# Designing a minibinder against a Pseudomonadota phage protein

The target is a phage protein from Pseudomonadota, possibly a single domain of it.

Target sequence: MAKVDFKKAKNITKAGAPVERDVKWSVEVTSENLEQLKSVTDNSNLSVGDQVELEGQVFVKRMSFKASRDASKAFEWDIDYEDVEKSKLKSVDSDQLQATQLLGTICEDAQGTPFFSSAQDVYDSDPSFIAALYQLADDVNNFMGKLVKKNSNETNSSVNSSSTESVAAPLKKQSKK

Starting binder: MKLYLKNFVRRITENLFERLAEDYVERKLEKSDLDEEEREEIERRGKRLYRVLSKQVEDYFEKEAEKERRQ

Co-folded model of the target and the binder:
Amino acid sequence: MAKVDFKKAKNITKAGAPVERDVKWSVEVTSENLEQLKSVTDNSNLSVGDQVELEGQVFVKRMSFKASRDASKAFEWDIDYEDVEKSKLKSVDSDQLQATQLLGTICEDAQGTPFFSSAQDVYDSDPSFIAALYQLADDVNNFMGKLVKKNSNETNSSVNSSSTESVAAPLKKQSKK
Amino acid sequence: MKLYLKNFVRRITENLFERLAEDYVERKLEKSDLDEEEREEIERRGKRLYRVLSKQVEDYFEKEAEKERRQ
Repeated sequence: MAKVDFKKAKNITKAGAPVERDVKWSVEVTSENLEQLKSVTDNSNLSVGDQVELEGQVFVKRMSFKASRDASKAFEWDIDYEDVEKSKLKSVDSDQLQATQLLGTICEDAQGTPFFSSAQDVYDSDPSFIAALYQLADDVNNFMGKLVKKNSNETNSSVNSSSTESVAAPLKKQSKK
Repeated sequence: MKLYLKNFVRRITENLFERLAEDYVERKLEKSDLDEEEREEIERRGKRLYRVLSKQVEDYFEKEAEKERRQ
């Protein structure tokens, strides 16, 4: 007879504990960041113009139901409750949408403390670092919707997802240096 | 490198669909007398709303992809 331990059952139904992942990214040495990079890398031989590979550790978790609901705020809808067919998507805050994915998944510890405190913290971060974190978040959450072998959730509709794959290309236009 | 992530978008549109179905049912319950056929029609309209909004989201990101490919 299998007896359910409520502690175990709750762990099974939760979004999952954060898992440690290495994050690697590269930056160009400039006159403005040279001394900081020497200190961070413990490398006194850096010169302006060099490319420096950095690495650290973050924790990555699966996005919870609440985090997904918060992400929906990046979409602005005009919902017509009298005639649902007249409802429309008014706008999408693409930067907020991407920031929300990181806010909901990247943690600074195994307890799930958020690494970023706000979307602005994401916007202010190094683009290479953000791209690396995005990949880690996608690896754990499968945000891209990569075809998996036994994907019963999308048995019929997702096979026809060619339009979403073409959408994956419109990146990088918000980067400001 | 803004990745438009179909599973992510689907997840959040499903939440919207559930809220809209609840709101629609609440408004129709003002009449207090719904038979089974009327309830089924409400469910069908909720599914239709999902498809309408999902199409608009797809069109939005397709347009954004086209803008990125501008000559």

All structures and binding effects here are model predictions, and experiments could show something different.

## The binder's N-terminal loop and helix contacts

Binder L5 rests against target F143 and M144, R48 forms a salt bridge with target E85, and E64 has no lasting partner. What do L5->I, R48->Y and E64->A do?

Result: predicted affinity decreases, and no reliable placement emerges. Losing the salt bridge may contribute, but the swaps cannot be separated.

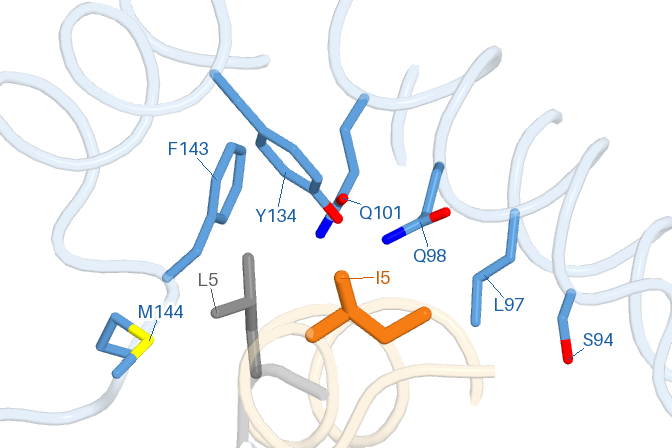
L5->I overlaid on the earlier pose near target F143 and M144, with the old side chain gray, the new one orange and target residues blue. Each close-up shows one of several predicted models, with close polar atoms joined by dashes; the discussion ignores those that don't recur across predictions.

Binder L3 makes no regular contact, K6 grazes target F143, N7 meets target G145, and Y60 lies against target L89 and V92. How does a candidate with L3->E, K6->T, N7->L and Y60->M fare?

Result: it is predicted to be severely damaging. Its position is uncertain, although disturbing both ends of the binder at once is a plausible cause.

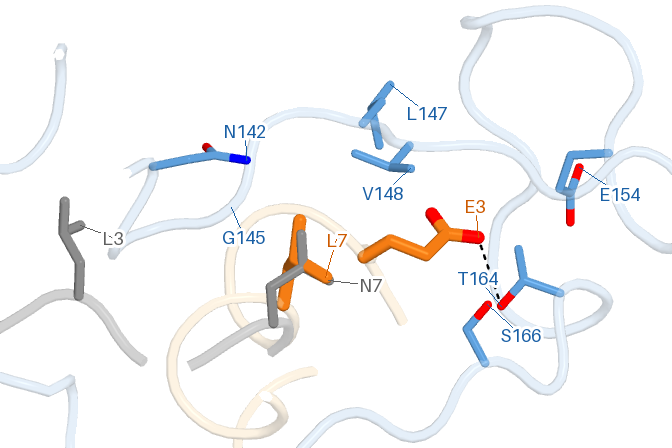
N7->L and L3->E, with target N142, G145 and L147.

Binder M1 brushes target Y134, K2 brushes target S94 and Q98, L5 contacts target F143 and M144, and R27 contacts target Y81. What follows from M1->Q, K2->S, L5->P and R27->Y?

Result: predicted affinity decreases. Without a dependable pose, contacts cannot explain why, and the starting binder remains the running best.

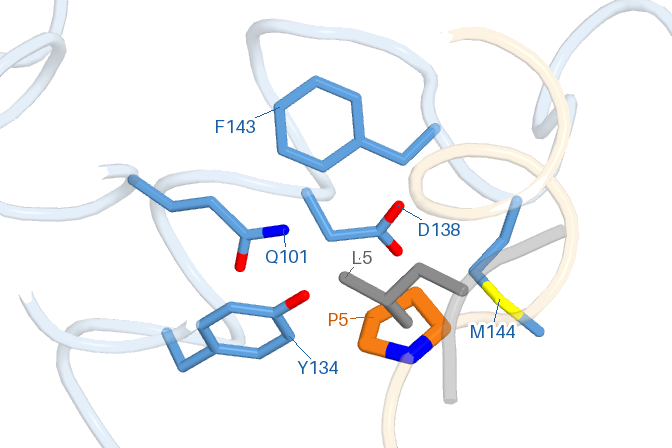
L5->P, with target Y134, F143 and M144.

## The surface from target W77 to V92

In the binder's second helix, R45 skims target V84, while Q56 touches target K88 and hydrogen-bonds to the backbone of target S87 and L89. What about R45->Q with Q56->R?

Result: predicted affinity increases, making this the running best. The binder resettles, with R56 against target W77 and bonded to the backbone of target E85 and S87. Binder K28 also reaches the backbone of target Y81. Since Q45 still only skims the surface, arginine's reach and hydrogen-bond donors are the likelier explanation.

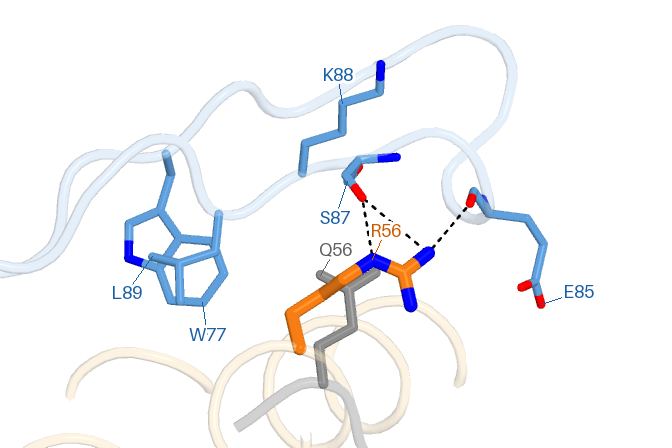
Q56->R, with target W77, E85 and S87.

Binder L3 has no fixed partner, Y24 touches target Y81 and V84, K28 bonds to the target Y81 backbone, and R48 touches target V84 and E85. Can they take L3->H, Y24->V, K28->L and R48->F?

Result: predicted affinity decreases sharply, leaving no trustworthy pose. Valine is much smaller than tyrosine, and neither leucine nor phenylalanine has a polar tip, so this patch may lose both packing and polar anchors.

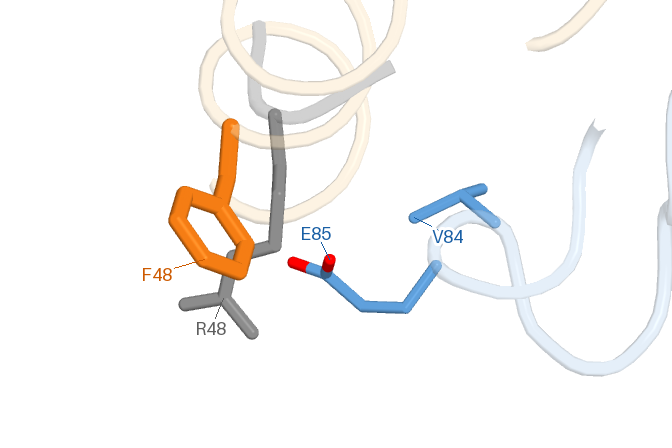
R48->F overlaid on the earlier pose, with target V84 and E85.

Binder L16 contacts target S72 and W77, R27 contacts target Y81, and Y60 contacts target L89 and V92. What happens with L16->D, R27->M and Y60->W?

Result: the set is predicted to be tolerated, with no clear gain, and is not kept. D16 hydrogen-bonds to target S72 but leaves W77, M27 still meets target Y81, and W60 additionally reaches target F75 and L97. The larger ring may offset the lost leucine packing.

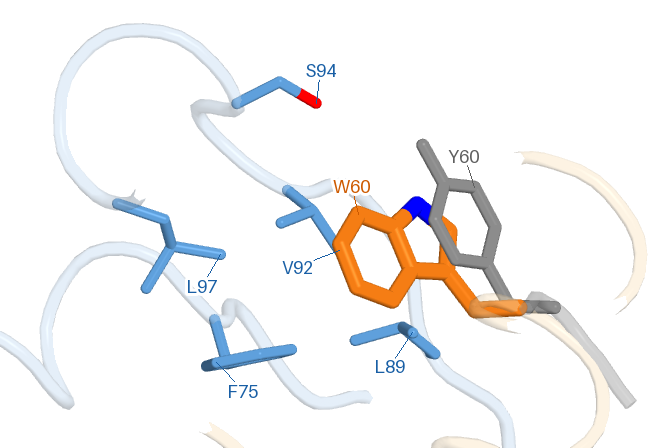
Y60->W, with target F75, L89, V92 and L97.

## The first helix and the loop before it

Binder L5 now sits against target L97 and Q98, L20 only grazes target W77 and I79, and D23 lacks a partner. Where do L5->P, L20->F and D23->E lead?

Result: they are predicted to be advantageous and enter the running best. In an adjusted pose, P5 meets target F143, F20 settles against target W77 and I79, and E23 hydrogen-bonds to target Y81. Binder K6 and N7 gain backbone hydrogen bonds with target F143, while N7 leaves target D138.

The larger side chains at 20 and 23 probably close gaps. Proline may steady the loop, but it also appeared in a losing candidate, so its value could depend on its company.

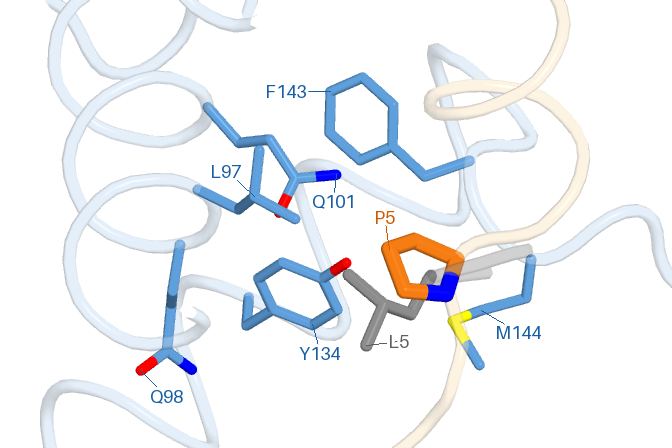
L5->P, with target L97, Q98 and F143.

Binder I12 touches target S68, A71 and F75, N15 has no persistent contact, L16 touches target W77, and K28 now pairs with target E82. What is the effect of I12->V, N15->Y, L16->I and K28->H?

Result: predicted affinity increases, and all these swaps are carried forward. V12 keeps target A71 and F75, Y15 reaches target F65 and R69, I16 disengages, and H28 bonds to the target Y81 backbone. Tyrosine's broad ring, well suited to lying beside aromatic and arginine side chains, may outweigh the contacts surrendered.

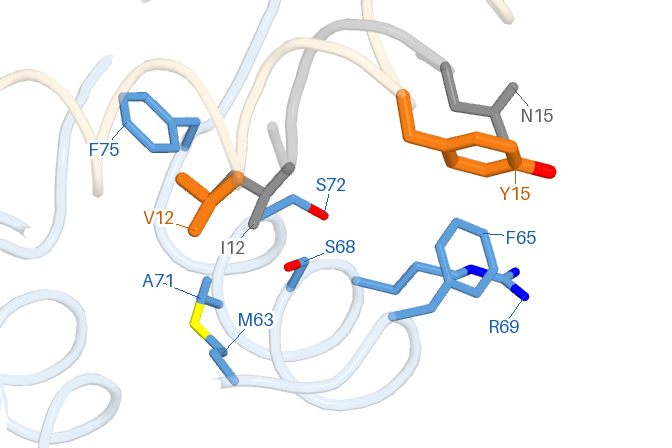
I12->V and N15->Y, with target F65, R69, A71 and F75.

Binder Y4 hydrogen-bonds to target S94 and lies against target L97 and Q98, while R27 touches target Y81. How much do Y4->F and R27->Y matter?

Result: the pair is predicted to be highly damaging. Y27 adds a hydrogen bond to target E82, but F4 comes away from the surface, and binder P5 and K6 lose target F143 as the binder moves. This suggests that the Y4 hydroxyl holds the loop in place, though neither swap is tested alone.

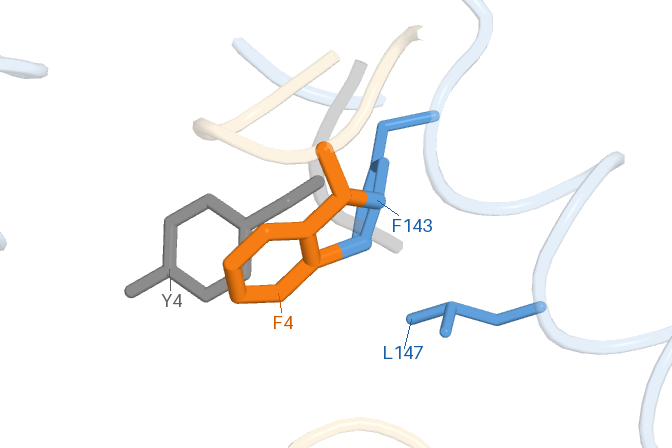
Y4->F, with the old binder overlaid on the new pose near target F143 and L147.

Binder N7 and F8 both bond to the target F143 backbone, and the F8 ring nestles among target M63, L97, T100, Q101 and F143. Binder H28 bonds to the target Y81 backbone, and V52 touches target E85. What comes of N7->G, F8->M, H28->Q and V52->I?

Result: predicted affinity decreases. Q28 retains its bond and I52 adds target V84, but G7 and M8 move toward target D138, giving up F143. Flexible glycine and a missing ring probably anchor the start of the helix less well.

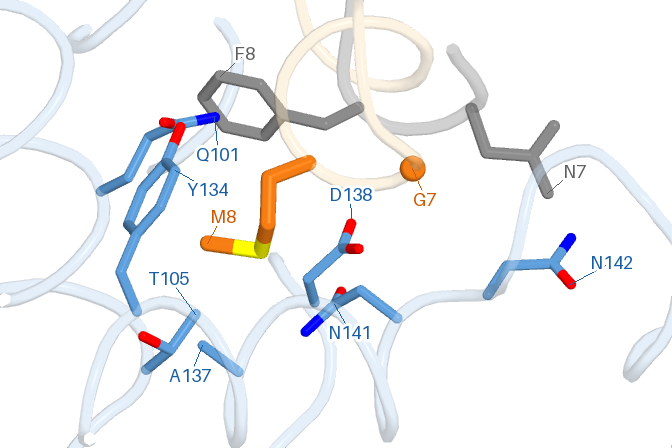
F8->M and N7->G, with target Q101, Y134, A137 and D138.

## Both helices along target W77 to S87

Binder M1 brushes target Q98, F20 covers target W77 and I79, R27 touches target Y81, and R56 bonds to the backbone of target E85 and S87. How do M1->Q, F20->L, R27->Y and R56->L perform?

Result: they are predicted to be damaging. Q1 grazes target A131, and L20 and Y27 keep their partners. L56 touches target W77 and K88, but its side chain cannot hydrogen-bond. That loss may matter, as may the repositioning that pulls binder P5 and K6 off target F143.

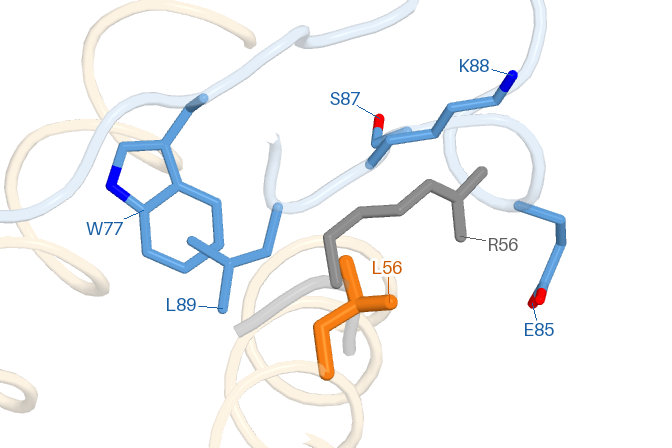
R56->L, with target W77, E85, S87 and K88.

Binder E23 hydrogen-bonds to target Y81, R48 pairs with target E85, R56 holds the backbone at target E85 and S87, and F61 contacts target F75 and L97. What if the candidate carries E23->L, R48->Q, R56->Q and F61->P?

Result: predicted affinity decreases steeply, and the binder cannot be placed with any certainty. Several polar anchors are removed or altered, and proline probably distorts the second helix.

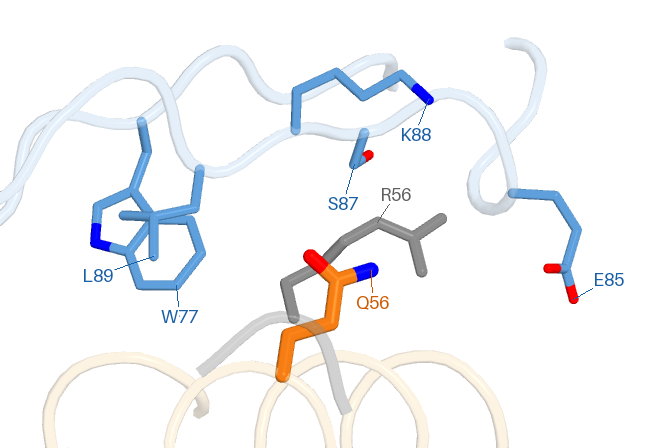
R56->Q overlaid on the earlier pose, with target W77, E85 and S87.

## The start of the first helix and target F143

Binder F8 occupies the patch around target M63, L97 and F143, R10 has no regular partner, and R27 touches target Y81. What do F8->I, R10->N and R27->Y bring?

Result: the combination is predicted to be damaging. Neither N10 nor Y27 holds a contact, I8 slides toward target Y134 and D138, and the backbone bonds to target F143 disappear. Methionine at 8 moved similarly, suggesting that this site prefers an aromatic ring.

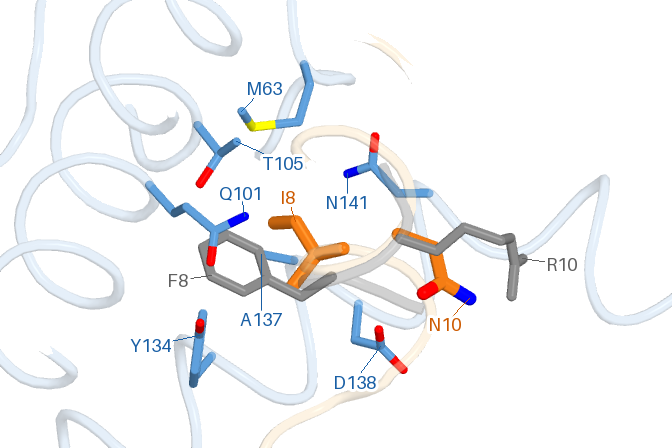
F8->I and R10->N, with the old binder overlaid on the new pose near target M63, Q101, Y134 and D138.

Binder K6 bonds through its backbone to target F143 and touches target G145, while F20 lies on target W77 and I79. How does K6->F with F20->Y turn out?

Result: predicted affinity decreases. Y20 keeps both partners, but F6 detaches and binder P5 and N7 lose their hold on target F143. The rearranged loop may be responsible, although the contacts do not show which swap moves it.

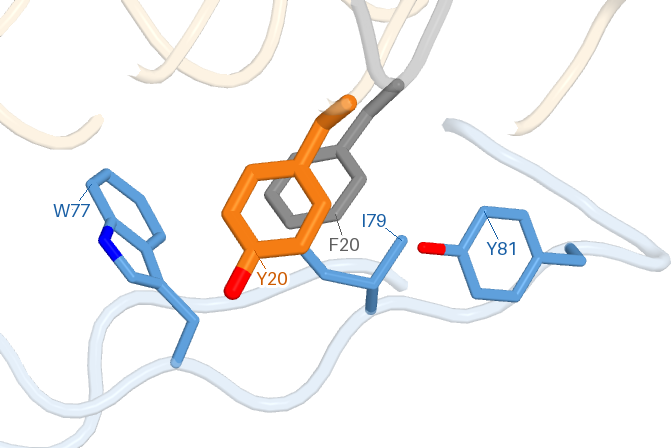
F20->Y, with target W77, I79 and Y81.

Binder K6 has those same partners, and R11 touches target M63 and bonds to its backbone. What changes with K6->Y and R11->Q?

Result: predicted affinity is essentially unchanged, and the running best stands. Despite some movement, Y6 preserves the backbone bond to target F143, and Q11 hydrogen-bonds to target S68. A ring can evidently fit at 6, so the backbone pairing probably matters more than lysine itself.

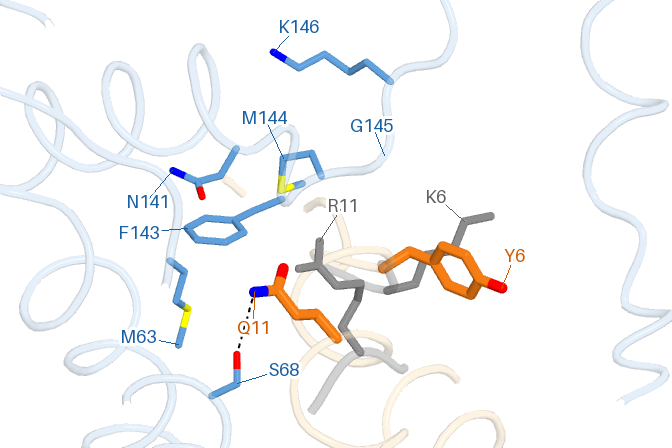
K6->Y and R11->Q, with target M63, S68 and F143.

## The whole interface

The best design carries L5->P, I12->V, N15->Y, L16->I, L20->F, D23->E, K28->H, R45->Q and Q56->R. Its predicted affinity is far above that of the starting binder, and its interface is modelled with confidence.

Final binder: MKLYPKNFVRRVTEYIFERFAEEYVERHLEKSDLDEEEREEIERQGKRLYRVLSKRVEDYFEKEAEKERRQ

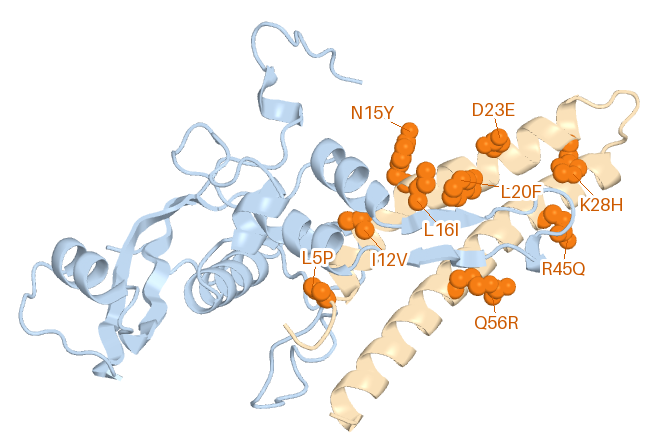
The final complex, with the target pale blue, the binder pale orange and side chains that differ from the start shown as orange spheres.

What does this target want? The predictions favor a binder whose positions 6 to 8 hydrogen-bond to the target F143 backbone, supported by P5, an aromatic F8, and the Y4 hydroxyl at target S94.

They also favor large rings along the helices: Y15 at target F65 and R69, F20 at target W77 and I79, Y60 or possibly tryptophan at target L89 and V92, and F61 at target F75. Around target Y81 to S87, they favor polar partners, namely binder E23, H28, R48 and R56.

They argue against removing the Y4 hydroxyl or the F8 ring, replacing either arginine, and putting proline inside the second helix. Tyrosine at binder position 27 appears only in losing candidates. Because swaps always come in groups, each of these preferences remains an inference.